# Fitting a minibinder to a RelE/ParE family toxin

A tyrosine stood out at the binding site of this bacterial type II toxin-antitoxin system RelE/ParE family toxin, projecting from a helix near a partly hydrophobic loop and several charged side chains. Its partner was a helical minibinder of 92 residues. The structures were predicted, and each change in binding was computed from them rather than measured.

Target sequence: MSSRYTIRLTRNADKDLTRLRNLRAQAADALLQLQENPQAGHTLVGSLSGVRSLAFALQGRAYRAAYVVLEEEQTCLLFLVGPRENFYDKAKRRYKALQRQA

Starting binder: MTVAELFKLVKESSKFYANNPGASRQDAKNVLLFVMRRAEELGNTELYELAAQLYYMLADGDSRRIFKKQVKDLEPYIDEMIKKYEEEEAEQ

The predicted pose of the binder on its target:
Amino acid sequence: MSSRYTIRLTRNADKDLTRLRNLRAQAADALLQLQENPQAGHTLVGSLSGVRSLAFALQGRAYRAAYVVLEEEQTCLLFLVGPRENFYDKAKRRYKALQRQA
Amino acid sequence: MTVAELFKLVKESSKFYANNPGASRQDAKNVLLFVMRRAEELGNTELYELAAQLYYMLADGDSRRIFKKQVKDLEPYIDEMIKKYEEEEAEQ
């Protein structure tokens, strides 16, 4: 597949980026790689099976984005962006909510 | 080592690091790297993904406390995989 993937954010992920304030643009740049490589994040297991996590740094601090790849829509649906602290706990809660909407 | 034995190794090694403040982060990473390599050789994606997730937590510098929480949360999944592969290996 040579087509570019769409990056879509849930409302919560969009709010996550807004809360980054002056780092928002740098975070968005890190996430753009998913357009060409939706598999850049590594897959998670257990209750997060089906989720991918992309690690990146913003001014020396570790951040992660949680997303699922919607192959039929050629879309990476990002549902969490944040620092590594509490990342997995937040991802579990948001992914459970996302699955209920499906 | 069998796939089931490798899942047990991940569980036991990760719990040891998580529960012992003096335990070496590098030693825990080395066990997880070993399991990742064995999983690739065996073609087992489930094992690889588990070991890799835990490895990258340690490589990215997550605290022992954060790692311990995640190991505890993953333990039911690991136990399920051990049972699954013990049953499959017994069929051979």

The binder met the toxin with helices 3 and 4 and the loop between them. Each round applied swaps to the baseline, the best design so far.

## Round 1: D60E+D62Q

D60E+D62Q was predicted to impair binding. Binder Asp60, ending helix 3, had formed a salt bridge with target Arg64, while Asp62 in the following loop bridged target Arg64 and Arg84. The variant could not be placed reliably. Lost charge at 62 was a plausible cause, though neither swap was tested alone.

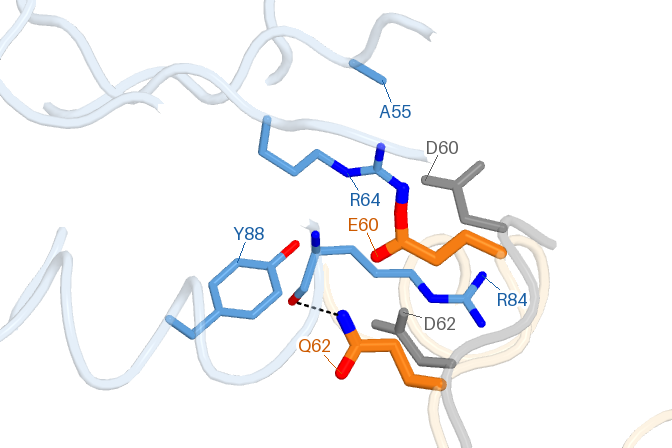
D60E+D62Q near target Arg64 and Arg84, with old side chains gray, new ones orange and target residues blue. Here and below, any dashes link polar atoms that lie close in one sampled model; a bond that most other predictions lack is treated as absent in the text.

## Round 2: E49L+Q53Y+L74T

E49L+Q53Y+L74T was predicted to impair binding severely. All three binder positions had touched one target loop: Glu49 hydrogen-bonded to Thr43, Gln53 met Leu44 and the Val45 backbone, and Leu74 rested against Val45. No dependable complex emerged to show which change mattered.

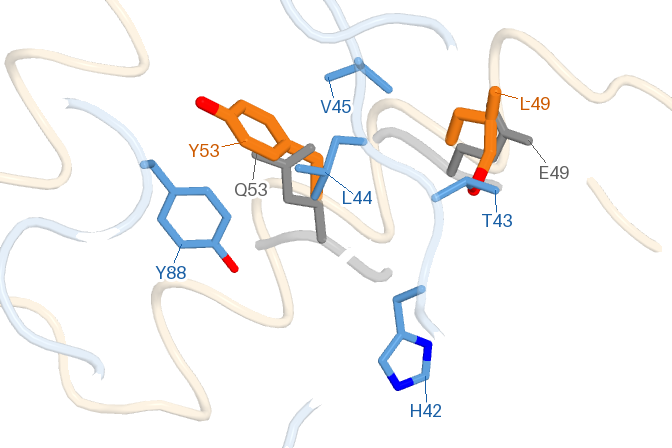
Q53Y and E49L beside target Thr43, Leu44 and Val45.

## Round 3: L50I+Q53R+L74P

With L50I+Q53R+L74P, predicted binding fell sharply. Binder Leu50, Gln53 and Leu74 had clustered around target Val45, and their replacements' contacts were uncertain. Proline lacks a backbone amide hydrogen and may have disrupted helix 4.

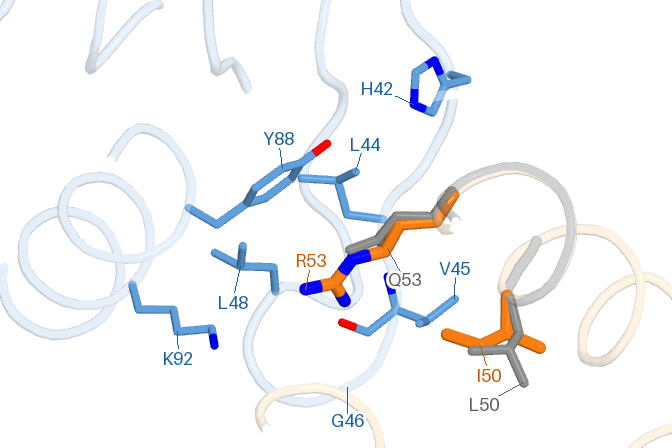
Q53R and L50I, overlaid on the earlier pose, near target Leu44, Val45 and Tyr88.

## Round 4: V10I+E40Q+E87K

V10I+E40Q+E87K left predicted binding essentially unchanged and was not kept. These positions, in binder helices 1, 2 and 4, made no lasting contact with the toxin before or after.

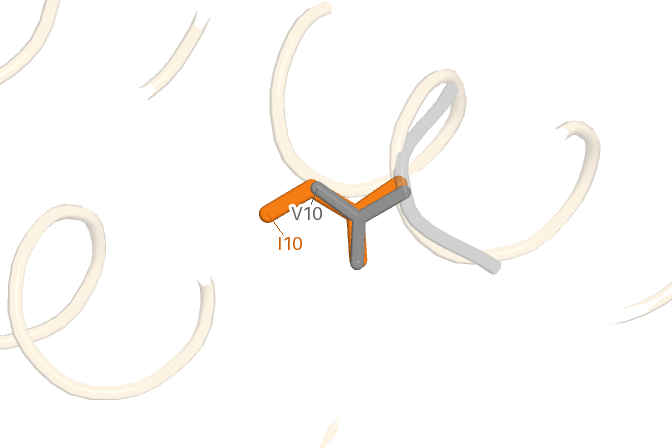
V10I, with no target residue close enough to draw.

## Round 5: L50M+L74F+I78F

A large impairment of binding was predicted for L50M+L74F+I78F. Binder Leu74 had pressed against target Val45, Leu50 grazed it, and Ile78 lay outside the interface. Two new rings may have crowded helix 4, but the complex was too uncertain to tell.

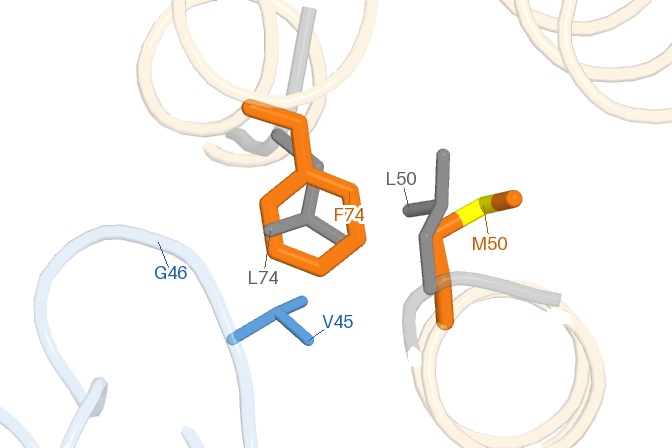
L74F and L50M by target Val45 and Gly46.

## Round 6: M57A+D62A

M57A+D62A was predicted to impair binding greatly, leaving no clear docking arrangement. Binder Met57 in helix 3 had lain against target Tyr88, and Asp62 had paired with both target arginines. Alanine probably offered neither the reach nor the charge to replace them.

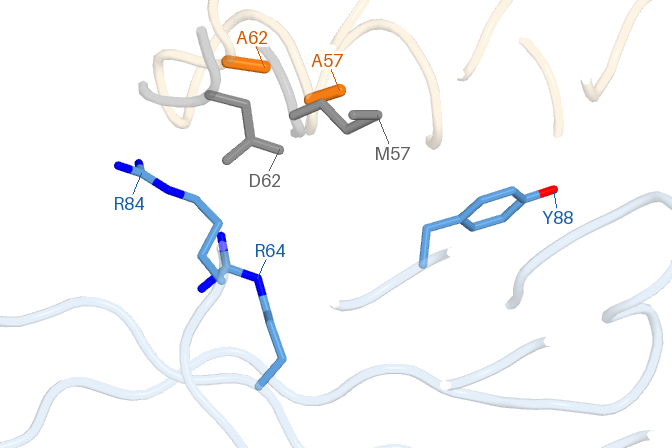
D62A and M57A with target Arg64, Arg84 and Tyr88.

## Round 7: E12K+R38Q+E49G

Binding was predicted to suffer badly from E12K+R38Q+E49G. Of these binder residues, only Glu49 had steadily touched the toxin, at Thr43. The variant's placement was unresolved, and that contact alone did not establish a cause.

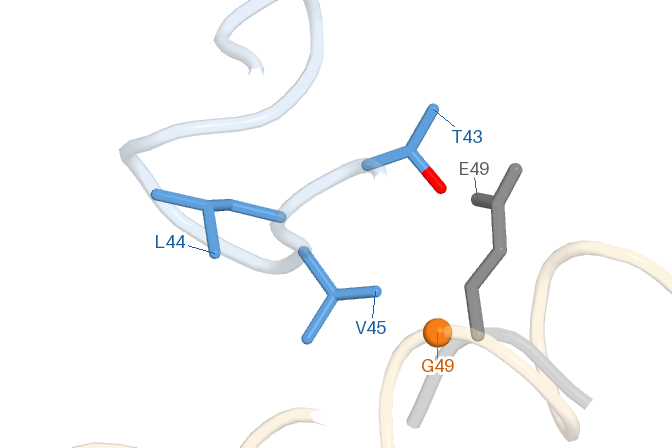
E49G beside target Thr43, Leu44 and Val45.

## Round 8: Q53L+D62Q

Q53L+D62Q was predicted to impair binding strongly. Leucine could not reproduce binder Gln53's hydrogen bond to the target Val45 backbone, nor could glutamine replace Asp62's salt bridges. Without a trustworthy complex, either loss remained a candidate.

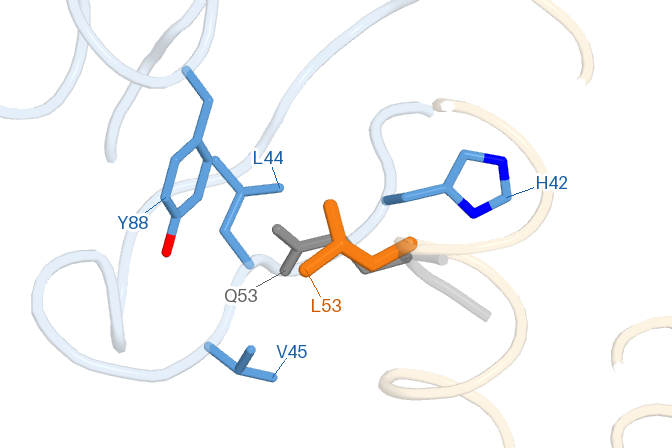
Q53L among target His42, Leu44, Val45 and Tyr88.

## Round 9: L50M+D73N

For L50M+D73N, the prediction was impaired binding. Binder Leu50 had only brushed target Val45, while Asp73 in helix 4 paired with target Lys92 close to the like-charged Asp89. Neutralizing it may have cost more attraction than it relieved repulsion, although the new geometry was uncertain.

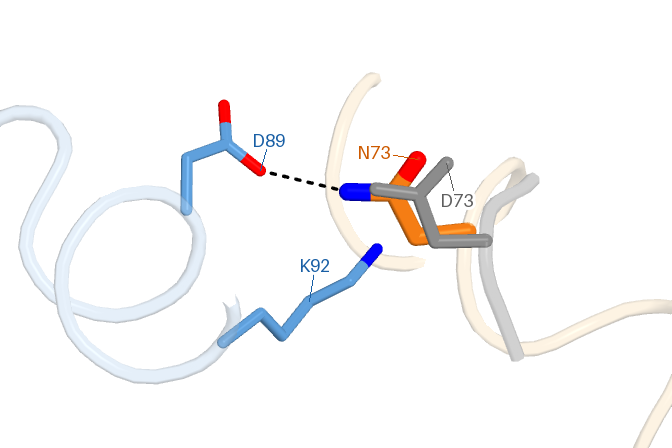
D73N near target Asp89 and Lys92.

## Round 10: E49I+K69H+Y77T

E49I+K69H+Y77T was predicted to impair binding heavily. Binder Glu49 had met target Thr43, Lys69 had formed a salt bridge with target Asp89, and Tyr77 had covered target Val45 and Gly46. Disturbing these separate patches together may explain why no settled arrangement appeared.

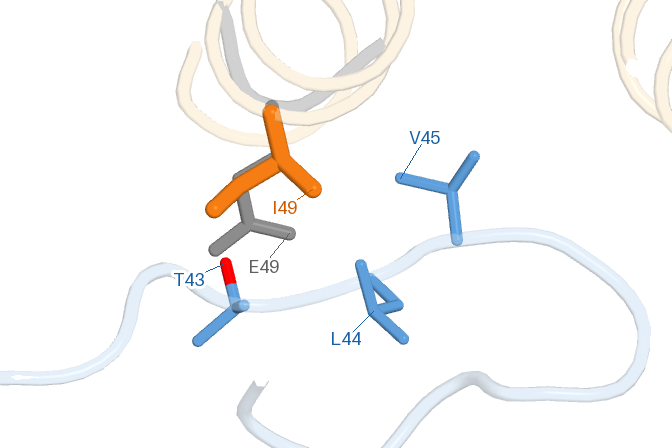
E49I, overlaid on the earlier pose, beside target Thr43, Leu44 and Val45.

## Round 11: I66E+Q70R

I66E+Q70R was predicted to improve binding, and it replaced the starting design as the baseline. In binder helix 4, Ile66 had lacked a steady partner, whereas Glu66 lay against target Glu85 and hydrogen-bonded to the Asn86 backbone. Binder Gln70 had touched target Tyr88 and hydrogen-bonded to Lys92; the longer Arg70 kept Tyr88 and bonded to the Val45 backbone instead.

Elsewhere, binder Lys69 gained a hydrogen bond to target Asn86, while Glu49 lost its bond to Thr43. The new links to two target loops plausibly outweighed the losses.

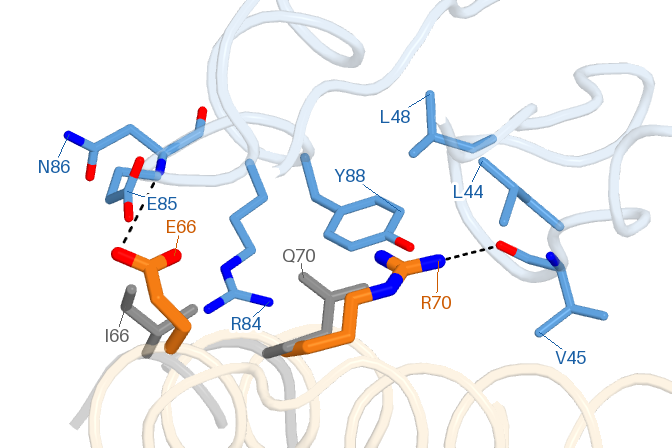
Q70R and I66E with target Val45, Glu85, Asn86 and Tyr88.

## Round 12: Q53W+R65A

Q53W+R65A was predicted to impair binding severely. Binder Gln53 had rested on target Leu44, while Arg65 in helix 4 had no regular target partner. The variant gave no reliable complex, and the contacts did not explain the drop.

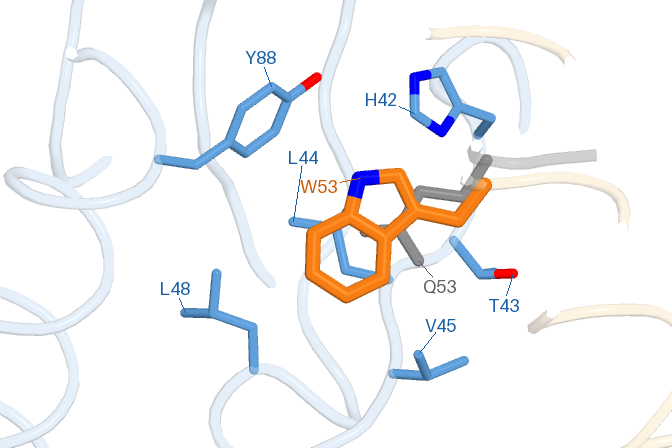
Q53W near target His42, Leu44, Leu48 and Tyr88.

## Round 13: L50A+E66R+L74F

Predicted binding dropped steeply with L50A+E66R+L74F. The swaps reversed the charge of binder Glu66, which had met target Glu85 and Asn86, and reshaped both leucines beside target Val45. The new contacts were indeterminate, so either patch could have been responsible.

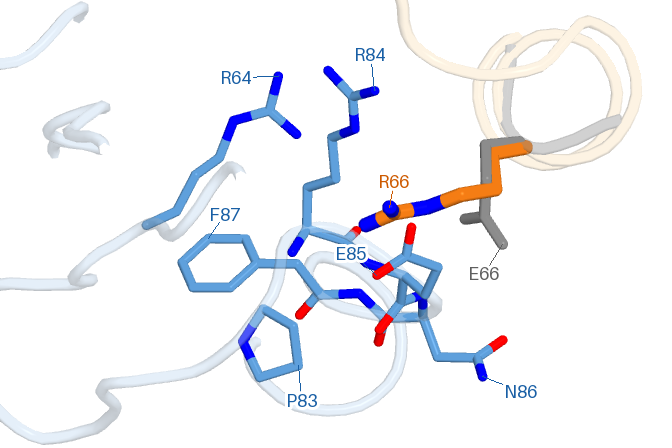
E66R, overlaid on the earlier pose, near target Arg84, Glu85 and Asn86.

## Round 14: G61W+E66T

G61W+E66T was predicted to impair binding. The backbone of binder Gly61 had hydrogen-bonded to target Arg84, which Trp61 merely grazed; the loop may have needed glycine's flexibility. The shorter Thr66 also lost Glu66's contacts with target Glu85 and Asn86.

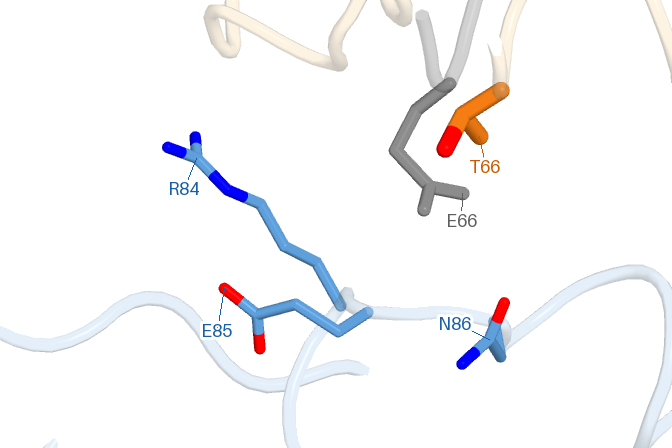
E66T by target Arg84, Glu85 and Asn86.

## Round 15: E49G+L50F+D60E

Improved binding was predicted for E49G+L50F+D60E, which became the baseline. Binder Glu60 kept aspartate's salt bridge to target Arg64 and backbone hydrogen bond to Arg84, and, one carbon longer, also bonded to His42. Phe50 leaned on target Val45, which leucine had only brushed. Gly49 gave up target Thr43, and binder Tyr77 traded Val45 for Ser47.

D60E and E49G had each appeared in an unfavorable set, suggesting that their companions or the surrounding sequence drove those earlier results.

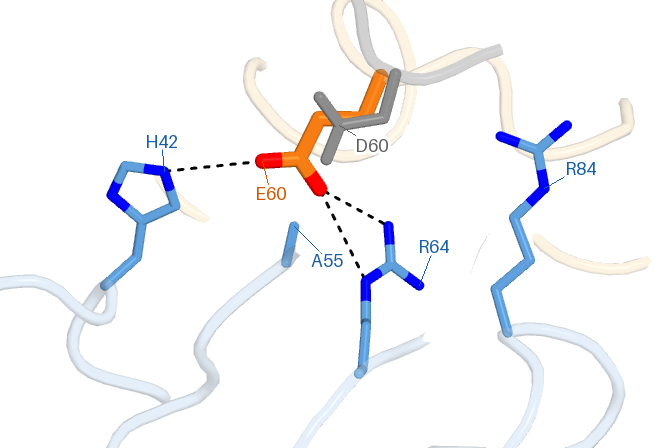
D60E with target His42, Ala55, Arg64 and Arg84.

## Round 16: E60H+R70Y+Y77F

E60H+R70Y+Y77F was predicted to impair binding greatly. The binder lost the acid facing target Arg64, the arginine bonded to the Val45 backbone, and the hydroxyl of the ring over Gly46 and Ser47. Lost polar contacts seemed a likely cause, though the variant's position was unclear.

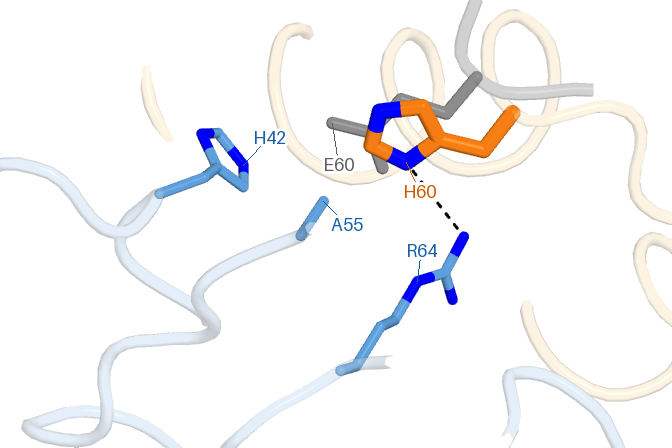
E60H near target His42, Ala55 and Arg64.

## Round 17: Y56T+R70W

Y56T+R70W brought a large predicted loss of binding. Binder Tyr56 in helix 3 had lain against target His42, and Arg70 had spanned target Val45 and Tyr88. Threonine may have been too small or tryptophan too bulky, but no convincing complex was available to check.

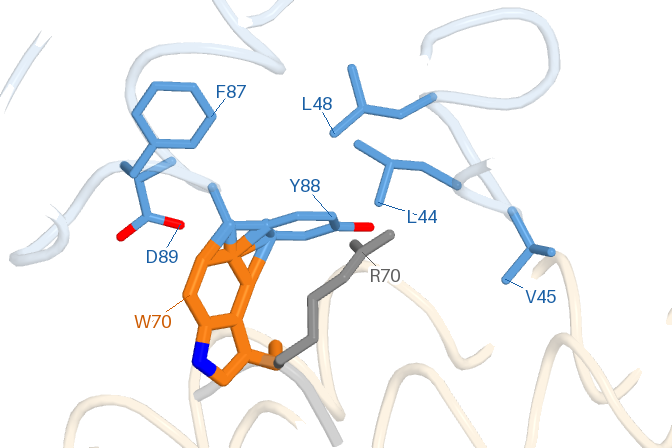
R70W among target Val45, Tyr88 and Asp89.

## Round 18: N44S+F50L+Q53W

N44S+F50L+Q53W was predicted to improve binding and was kept. Where binder Gln53 had met target Leu44 and the Val45 backbone, Trp53 spread its broad ring against His42, Leu44, Val45, Leu48 and Tyr88. The restored Leu50 still touched target Val45, and binder loop position 44 stayed off the interface. Binder Arg70 exchanged its Val45 hydrogen bond for a salt bridge with target Asp89, and Leu74 lost contact with Val45.

Wider packing was the likeliest source of the gain. Yet Q53W had fared poorly in round 12, so it may have depended on retaining binder Arg65 or on other differences, such as Gly49 and Glu60.

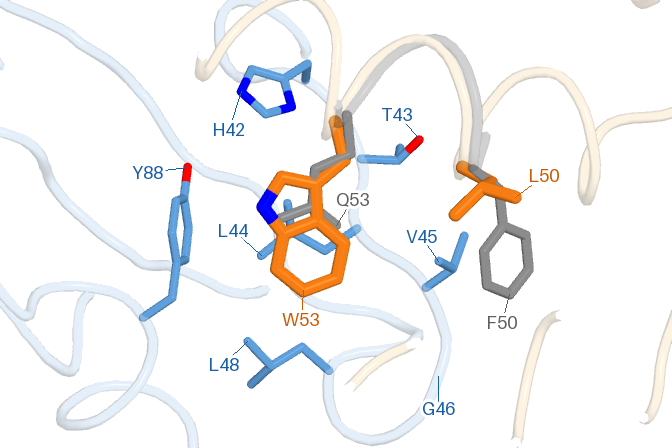
Q53W and F50L with target His42, Leu44, Val45, Leu48 and Tyr88.

## The resulting design: N44S+E49G+Q53W+D60E+I66E+Q70R

Round 18 gave the best design overall, predicted to bind far better than the start.

Final binder: MTVAELFKLVKESSKFYANNPGASRQDAKNVLLFVMRRAEELGSTELYGLAAWLYYMLAEGDSRREFKKRVKDLEPYIDEMIKKYEEEEAEQ

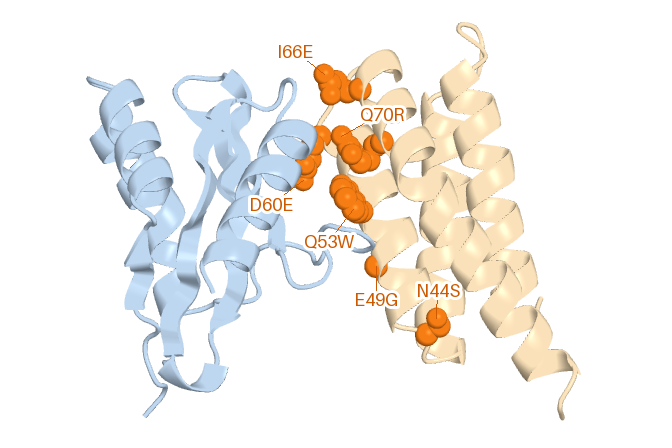
The final complex, with the target pale blue, the binder pale orange and side chains that differ from the start as orange spheres.

## What this target wanted from a binder

On helix 3, the predictions favored hydrophobic and aromatic side chains: Trp53 between the target's His42 to Leu48 loop and Tyr88, Leu50 on Val45, Tyr56 on His42, and Met57 on Tyr88. Just beyond, they favored acids, with binder Glu60 and Asp62 facing target Arg64 and Arg84.

On helix 4, they favored complementary charges, with binder Lys69 and Arg70 at target Asp89 and Asp73 at target Lys92, plus Tyr77 over target Val45 and Gly46. Binder Glu66 was less certain, since it ended near target Asp89's like charge without its earlier contacts.

The predictions disfavored sets that neutralized binder positions 62 or 73, shrank 56, 57 or 77, put aromatic rings at 61 or 70, or replaced Leu74. Because every swap came with others, these preferences applied to combinations, and several swaps from unfavorable sets proved acceptable in different company.